# Side-chain swaps in an antibody Fv against a DUF2442 protein

Target, a DUF2442 domain-containing protein from Limosilactobacillus mucosae (possibly a single domain of it): MEWQEVHQCMADKTAVKYKCCARSFAIHGIEDVPFMTRYIDLVPCHIDYTGHVVDIDDSEVHIAWPNNIEPINIEEYDQGW

Starting Fv: VH: EVQLVESGGGLVKPGGSLKLSCTASGFTDSVEFMSWVRQTPEKRLEWVAFIRDSRNAGYYPDTVKGRFTISRDNAENTLYLQMSSLKSEDTAIYYCARLTTDLRLYWGLGTTLTVSS VL: DIQMTQSPSSLSASLGGRVTITCKASQDIDGDVAWYQHKPGKGPRLLIHYTSNLQPGIPSRFSGSGSGRDYSFSISNLEPEDVATYYCLQTLFGFSFGAGTKLELK

The site combines strand residues Val33, Met36, Thr37, Tyr39, Asp41 and Ile63, loop residues Phe35 and Trp65, and helical Trp3, Pro66 and Asn67. Binder residues are marked VH or VL, and unmarked residues belong to the target. Numbering is sequential along each chain.

All structures and outcomes here are computed predictions, not measurements. Each variant makes one swap in the best design so far, which is replaced only when a variant improves on it.

## VL Phe93Tyr

Problem: VL Phe93, in CDR-L3, rests against Trp3, Pro66 and Asn67. Describe or two the predicted binding consequence of swapping it for tyrosine.

Solution: Improvement, and the swap is kept. Tyrosine touches the same residues, and VL Asp1 gains a hydrogen bond to Asn67. The ring probably preserves the fit while its hydroxyl suits polar surroundings, though its own contacts do not explain the gain.

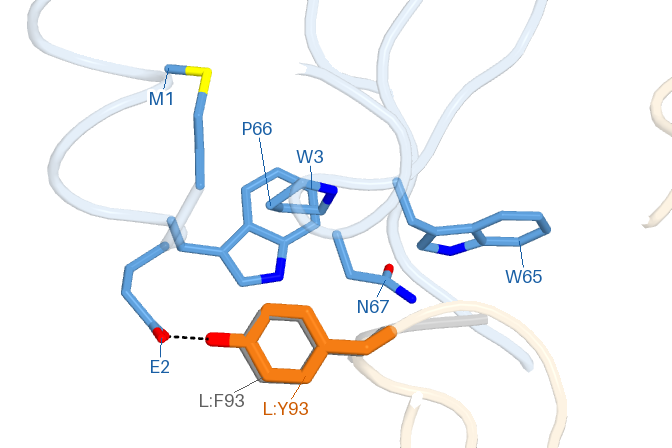
VL Phe93Tyr near Trp3, Pro66 and Asn67, with the old side chain gray, the new one orange and target residues blue. Dashes in these pictures mark polar contacts in a single prediction; the description keeps to bonds found in a majority of the models.

## VL Gly94Met

Problem: VL Gly94, in CDR-L3, only grazes Trp65 and Asn67. Evaluate the effect of methionine here on predicted affinity.

Solution: Predicted affinity decreases sharply, and no reliable pose emerges. The loop may lack room for a side chain, or need a backbone conformation that favors glycine.

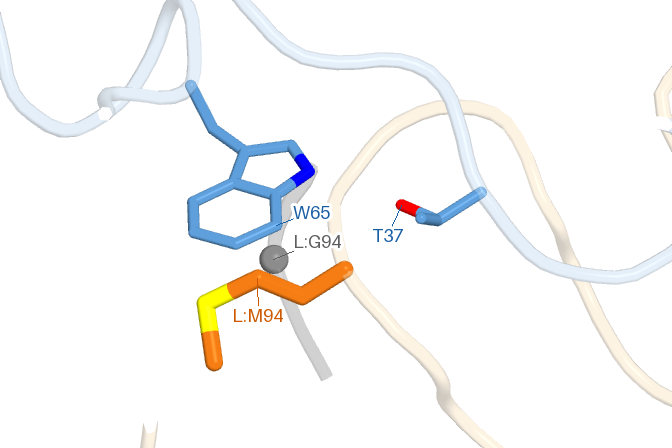
VL Gly94Met with Thr37 and Trp65.

## VL Phe95Lys

Problem: VL Phe95, in CDR-L3, lies against Thr37 and Trp65. Could you tell me how modelled binding shifts, if at all, with lysine?

Solution: It shifts downward, and the complex cannot be modelled with confidence. A flexible, charged chain is probably a poor substitute for a ring beside tryptophan.

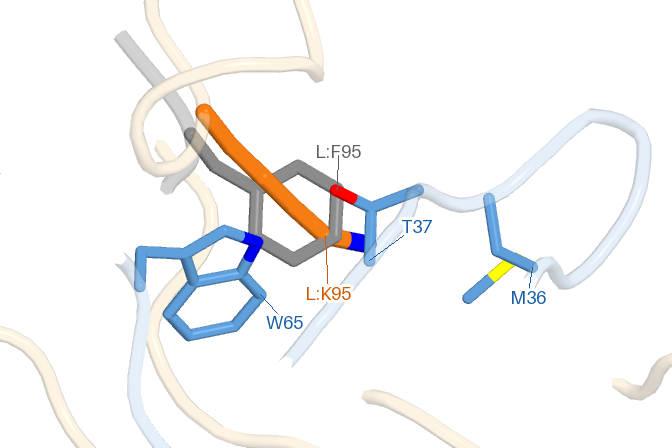
VL Phe95Lys with Met36, Thr37 and Trp65.

## VL Tyr93Arg

Problem: VL Tyr93 contacts Trp3, Pro66 and Asn67. May I ask whether the arginine variant is predicted to bind less or more avidly than the best design so far?

Solution: Far less avidly, with no dependable pose. Arginine is large, but it probably cannot replace an aromatic ring against tryptophan and proline.

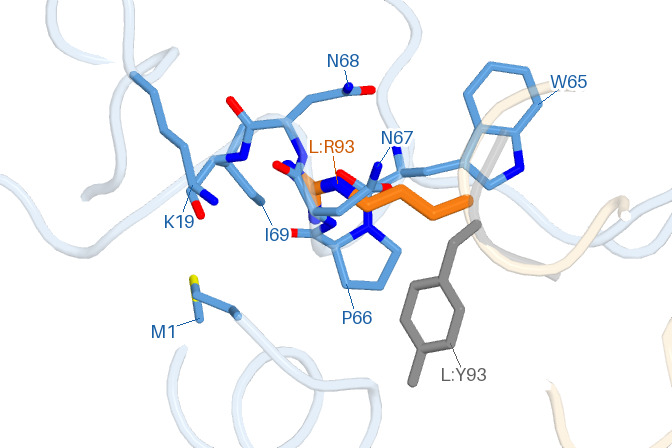
VL Tyr93Arg, laid onto the earlier design's pose, near Trp65, Pro66 and Asn67.

## VH Phe33Ile

Problem: VH Phe33, in CDR-H1, touches Val33 and Met36. Briefly describe the predicted binding consequence of isoleucine.

Solution: Decline. Isoleucine keeps Val33 but loses Met36, and VH Arg52 slips off Val33. The shorter, branched side chain seems to cover too little of this hydrophobic patch.

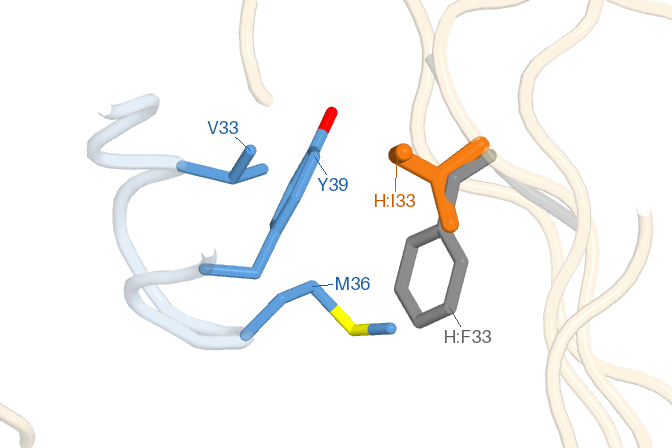
VH Phe33Ile with Val33, Met36 and Tyr39.

## VL Asp32Tyr

Problem: VL Asp32, in CDR-L1, has no lasting contact with the target. Evaluate the effect of tyrosine on computed affinity.

Solution: Computed affinity increases, and the swap is carried forward. The ring settles against Met36 and Thr37, probably filling space that aspartate leaves unused. Other contacts rearrange too: VH Arg52 pairs with Asp41 and VH Ala57 reaches His62, while VH Phe33 leaves Met36 and VH Leu103 leaves Pro34.

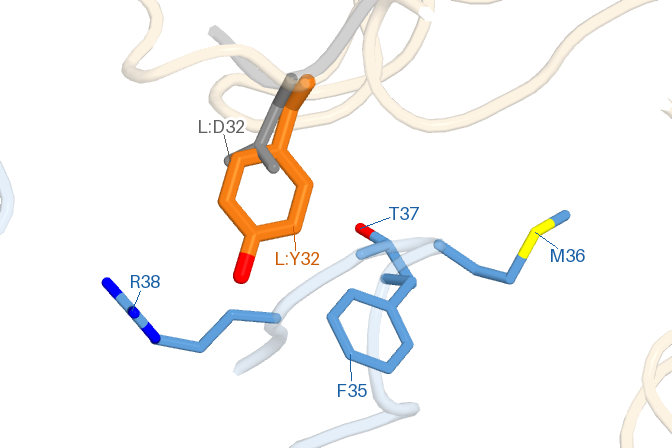
VL Asp32Tyr with Phe35, Met36, Thr37 and Arg38.

## VH Thr100Ser

Problem: VH Thr100, in CDR-H3, makes no consistent target contact. Can you say how predicted binding shifts, if at all, with serine?

Solution: It hardly shifts, so threonine stays. Serine does not engage the target either, and the missing methyl group presumably matters little.

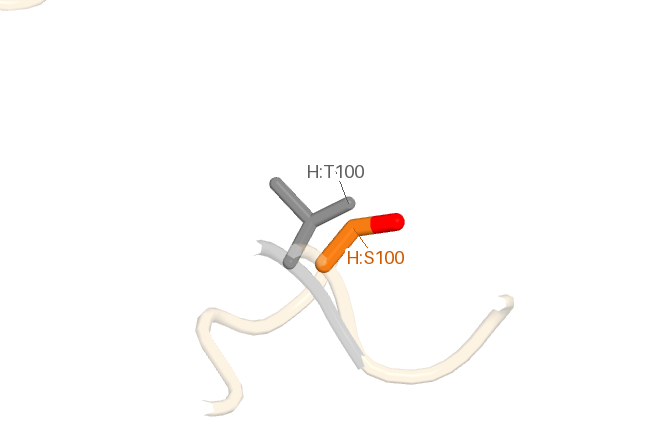
VH Thr100Ser, with no target residue close enough to draw.

## VL Tyr32Arg

Problem: VL Tyr32 lies against Met36 and Thr37. Is the arginine variant expected to bind less or more avidly than the best design so far?

Solution: Less avidly. Arginine forms a salt bridge with the target's Asp32 but sits close to the positive Arg38. The pose moves, and VH Arg52 loses its salt bridge to Asp41. Repulsion and lost ring packing probably outweigh the new charge pair.

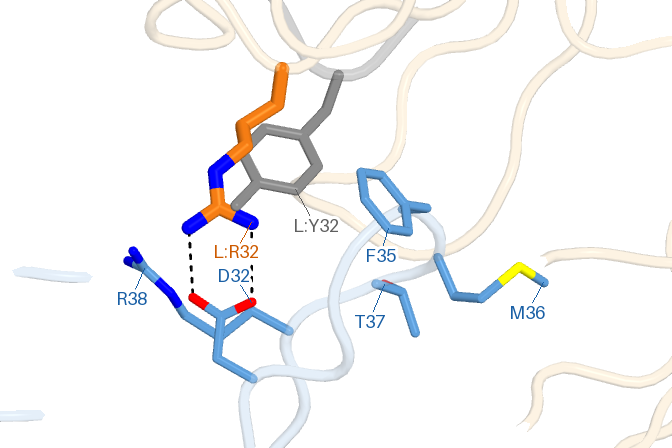
VL Tyr32Arg with the target's Asp32, Met36, Thr37 and Arg38.

## VH Phe50Ser

Problem: VH Phe50, in CDR-H2, leans on Trp65. Sum up the predicted binding consequence of serine.

Solution: Decline. Serine makes no lasting contact. VH Phe33 now touches Trp65, but apparently does not make up for the missing ring.

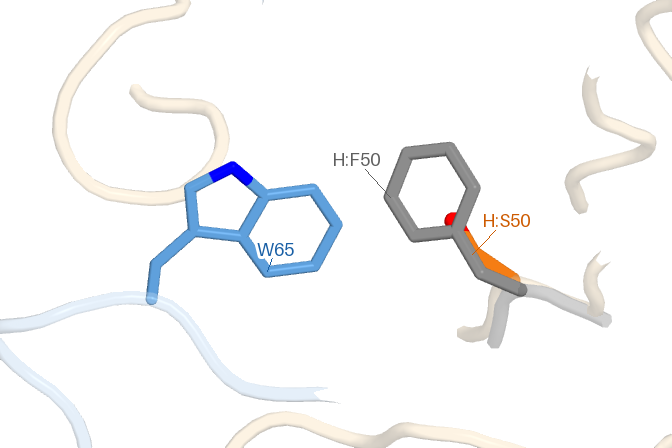
VH Phe50Ser with Trp65.

## VL Thr91Phe

Problem: VL Thr91, in CDR-L3, hydrogen-bonds to the Met36 backbone, while its own backbone bonds to Thr37. Evaluate the effect of phenylalanine on modelled affinity.

Solution: Modelled affinity falls steeply, and no trustworthy pose is found. Phenylalanine removes the hydroxyl and probably crowds a close approach to the target's strand.

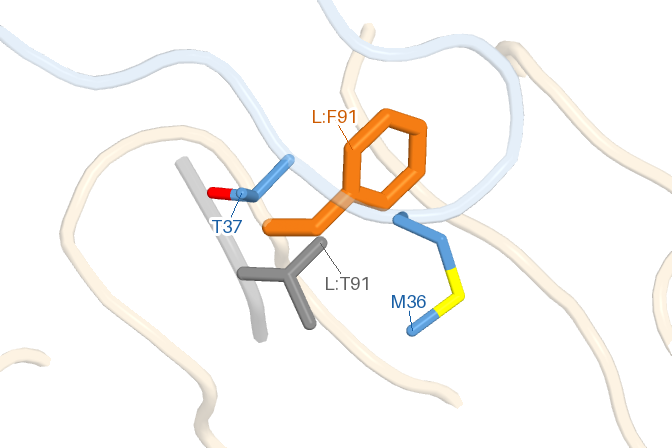
VL Thr91Phe with Met36 and Thr37.

## VL Leu92Phe

Problem: VL Leu92, in CDR-L3, touches Trp3 and Arg38 and makes a backbone hydrogen bond to Trp3. Could you tell me which way predicted binding shifts, if at all, with phenylalanine?

Solution: It shifts downward. The Trp3 contacts survive, but the Arg38 contact goes, as does a backbone hydrogen bond from VL Gly94 to Asn67. VL Tyr93 gains a hydrogen bond to Glu2. Extra hydrophobic bulk seems ill suited to this partly charged spot.

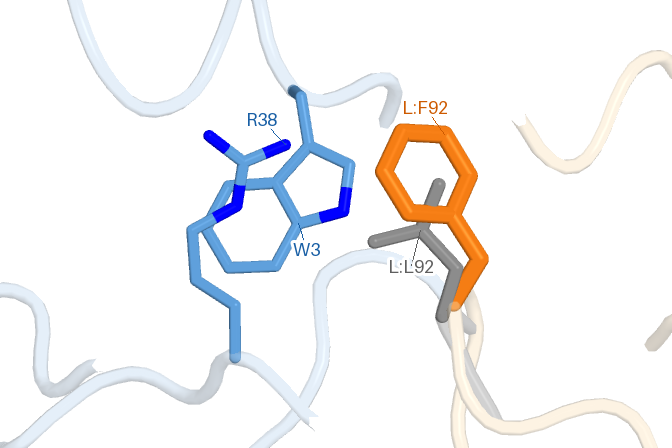
VL Leu92Phe with Trp3 and Arg38.

## VL Leu92Asp

Problem: The same VL Leu92, against Trp3 and Arg38, becomes aspartate. May I ask whether this variant is predicted to bind less or more avidly than the best design so far?

Solution: More avidly, and the swap is kept. Aspartate retains the Trp3 contacts, adds a side-chain hydrogen bond to Trp3 and forms a salt bridge with Arg38. VL Asp30 and VL Tyr32 also engage Arg38. The bond from VL Gly94 to Asn67 is lost here too, so matching the arginine's charge probably explains the advantage over phenylalanine.

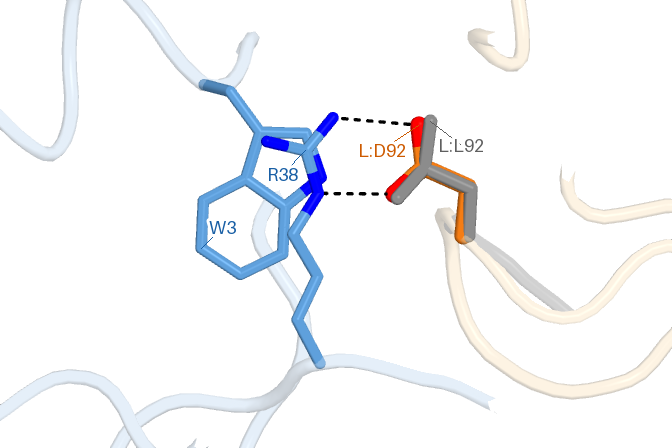
VL Leu92Asp with Trp3 and Arg38.

## VL Thr91Leu

Problem: VL Thr91 hydrogen-bonds to Met36 and Thr37 and also nestles against Thr37. Describe the computed binding consequence of leucine.

Solution: Decline. Leucine keeps both the packing and the backbone bond with Thr37 but cannot bond to the Met36 backbone. The missing hydroxyl is the likely cost, perhaps along with added bulk.

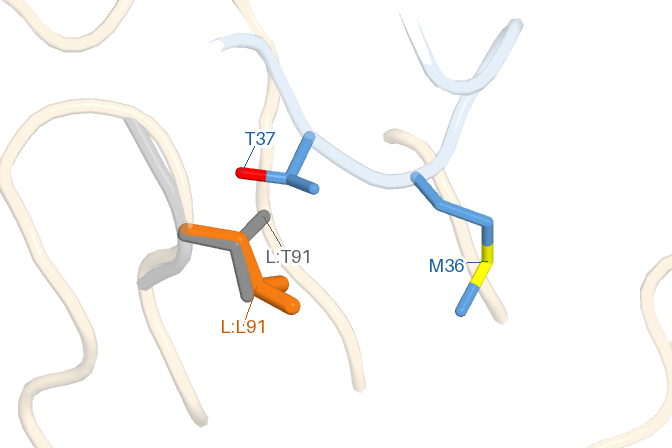
VL Thr91Leu with Met36 and Thr37.

## VL Gly94Val

Problem: VL Gly94 still just brushes Trp65 and Asn67. Evaluate the effect of valine on predicted affinity.

Solution: Predicted affinity decreases, even though valine now touches Trp65. Together with the methionine result, this suggests that a side chain here strains or crowds the loop.

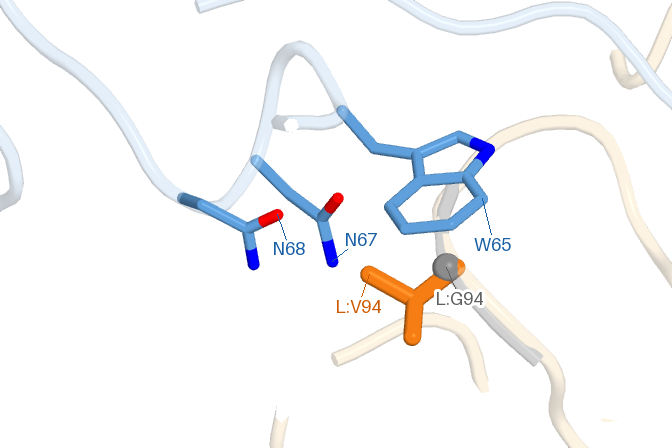
VL Gly94Val with Trp65, Asn67 and Asn68.

## VH Leu99Pro

Problem: VH Leu99, in CDR-H3, contacts Met36. Can you tell me how modelled binding shifts, if at all, with proline?

Solution: It stays about level, so leucine remains. Proline touches Phe35 instead, as do VH Leu103 and VH Leu105, and VH Trp47 reaches Met36. Meanwhile VL Tyr32 and VL His49 leave Met36, and VH Arg52 loses its hydrogen bond to Tyr39. Gains and losses appear to cancel.

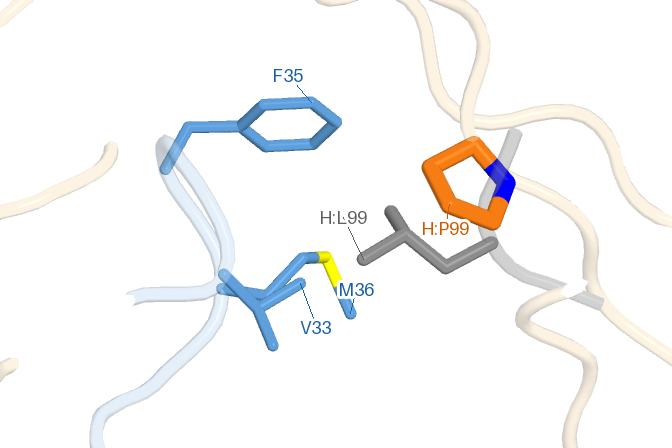
VH Leu99Pro with Val33, Phe35 and Met36.

## VL Thr91Ser

Problem: VL Thr91 bonds to Met36 and Thr37 and packs against the latter. Is the serine variant expected to bind less or more avidly than the best design so far?

Solution: About equally avidly, and threonine stays. Serine gives up the packing but preserves the hydrogen bonds. This suggests that a small side chain with a hydroxyl matters more than threonine's methyl group.

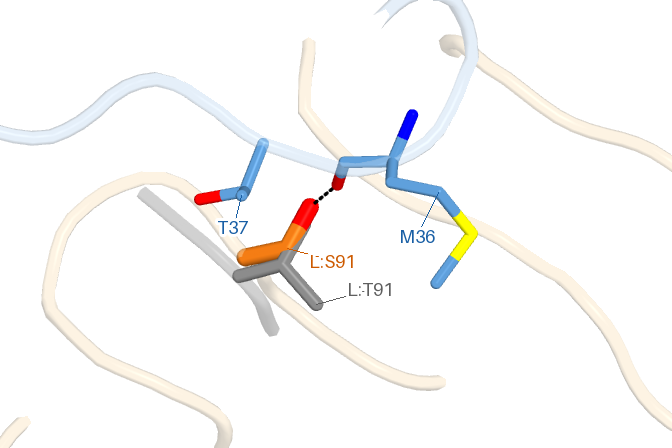
VL Thr91Ser with Met36 and Thr37.

## VL Tyr93Val

Problem: VL Tyr93 now touches Glu2, Trp3, Pro66 and Asn67 and hydrogen-bonds to the Trp3 backbone. Briefly describe the predicted binding consequence of valine.

Solution: A large decline. Valine reaches only Pro66 and Asn67, and VL Asp92 stops packing against Trp3. A new hydrogen bond from VL Tyr32 to the target's Asp32 does not compensate. A large ring seems necessary to bridge the target's N-terminus and the Pro66 region.

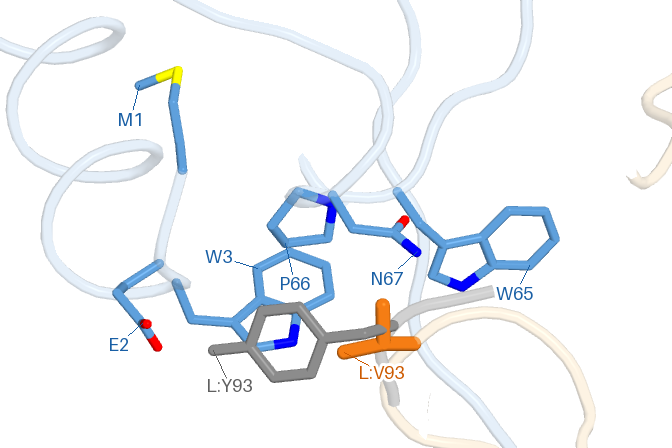
VL Tyr93Val with Glu2, Trp3, Pro66 and Asn67.

## VL Thr91Met

Problem: VL Thr91 offers its hydroxyl to the Met36 backbone, and both bonds to and touches Thr37. Evaluate the effect of methionine on computed affinity.

Solution: Computed affinity decreases. Methionine lies against Met36 and Thr37 and keeps the backbone bond to Thr37, but the bond to Met36 disappears. As with leucine, nonpolar contact apparently cannot replace it.

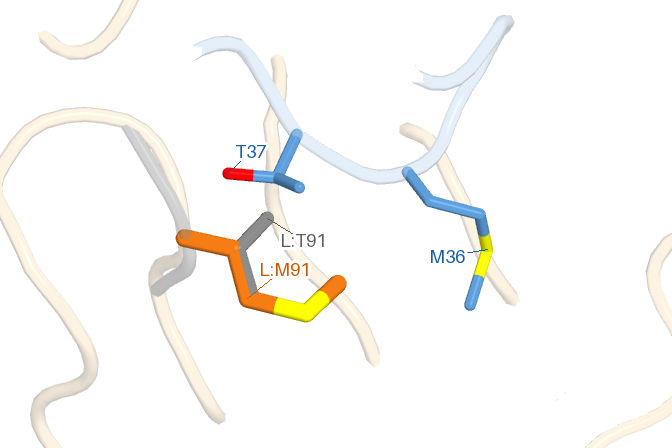
VL Thr91Met with Met36 and Thr37.

## The best design and what the target wants

The best design overall combines VL Phe93Tyr, VL Asp32Tyr and VL Leu92Asp. It is predicted to bind far better than the starting Fv, with moderate confidence in the modelled interface.

Best design: VH: EVQLVESGGGLVKPGGSLKLSCTASGFTDSVEFMSWVRQTPEKRLEWVAFIRDSRNAGYYPDTVKGRFTISRDNAENTLYLQMSSLKSEDTAIYYCARLTTDLRLYWGLGTTLTVSS VL: DIQMTQSPSSLSASLGGRVTITCKASQDIDGYVAWYQHKPGKGPRLLIHYTSNLQPGIPSRFSGSGSGRDYSFSISNLEPEDVATYYCLQTDYGFSFGAGTKLELK

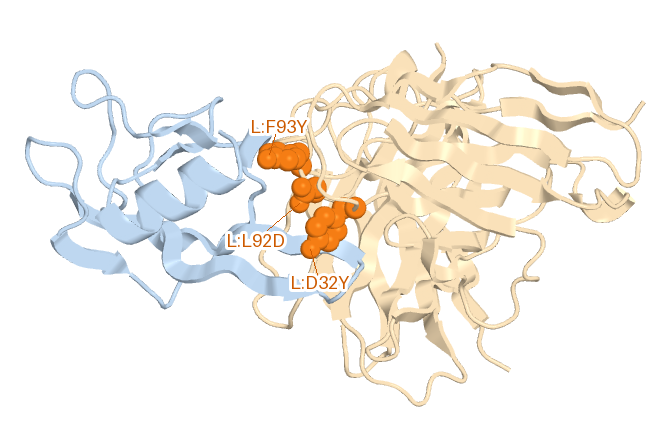
The whole final complex, with the target pale blue, the binder pale orange and the side chains that differ from the start as orange spheres.

The predictions favor an interface built around CDR-L3. They point to a small hydroxyl side chain at VL 91 for the Met36 backbone, aspartate at VL 92 for Arg38 and Trp3, and an aromatic ring, preferably tyrosine, at VL 93 between Trp3 and Pro66. Glycine is favored at VL 94 and phenylalanine at VL 95, beside Trp65.

Outside that loop, they favor tyrosine at VL 32 over Met36, Thr37 and Arg38, and phenylalanine at VH 50 against Trp65. Phenylalanine also beats isoleucine at VH 33, although it makes no steady contact in the final model. VH 99 and VH 100 tolerate the swaps tried.

The predictions argue against bulky nonpolar residues at VL 91, larger residues at VL 94, phenylalanine at VL 92, positive charge near Arg38, and trading interface rings for small or positively charged side chains.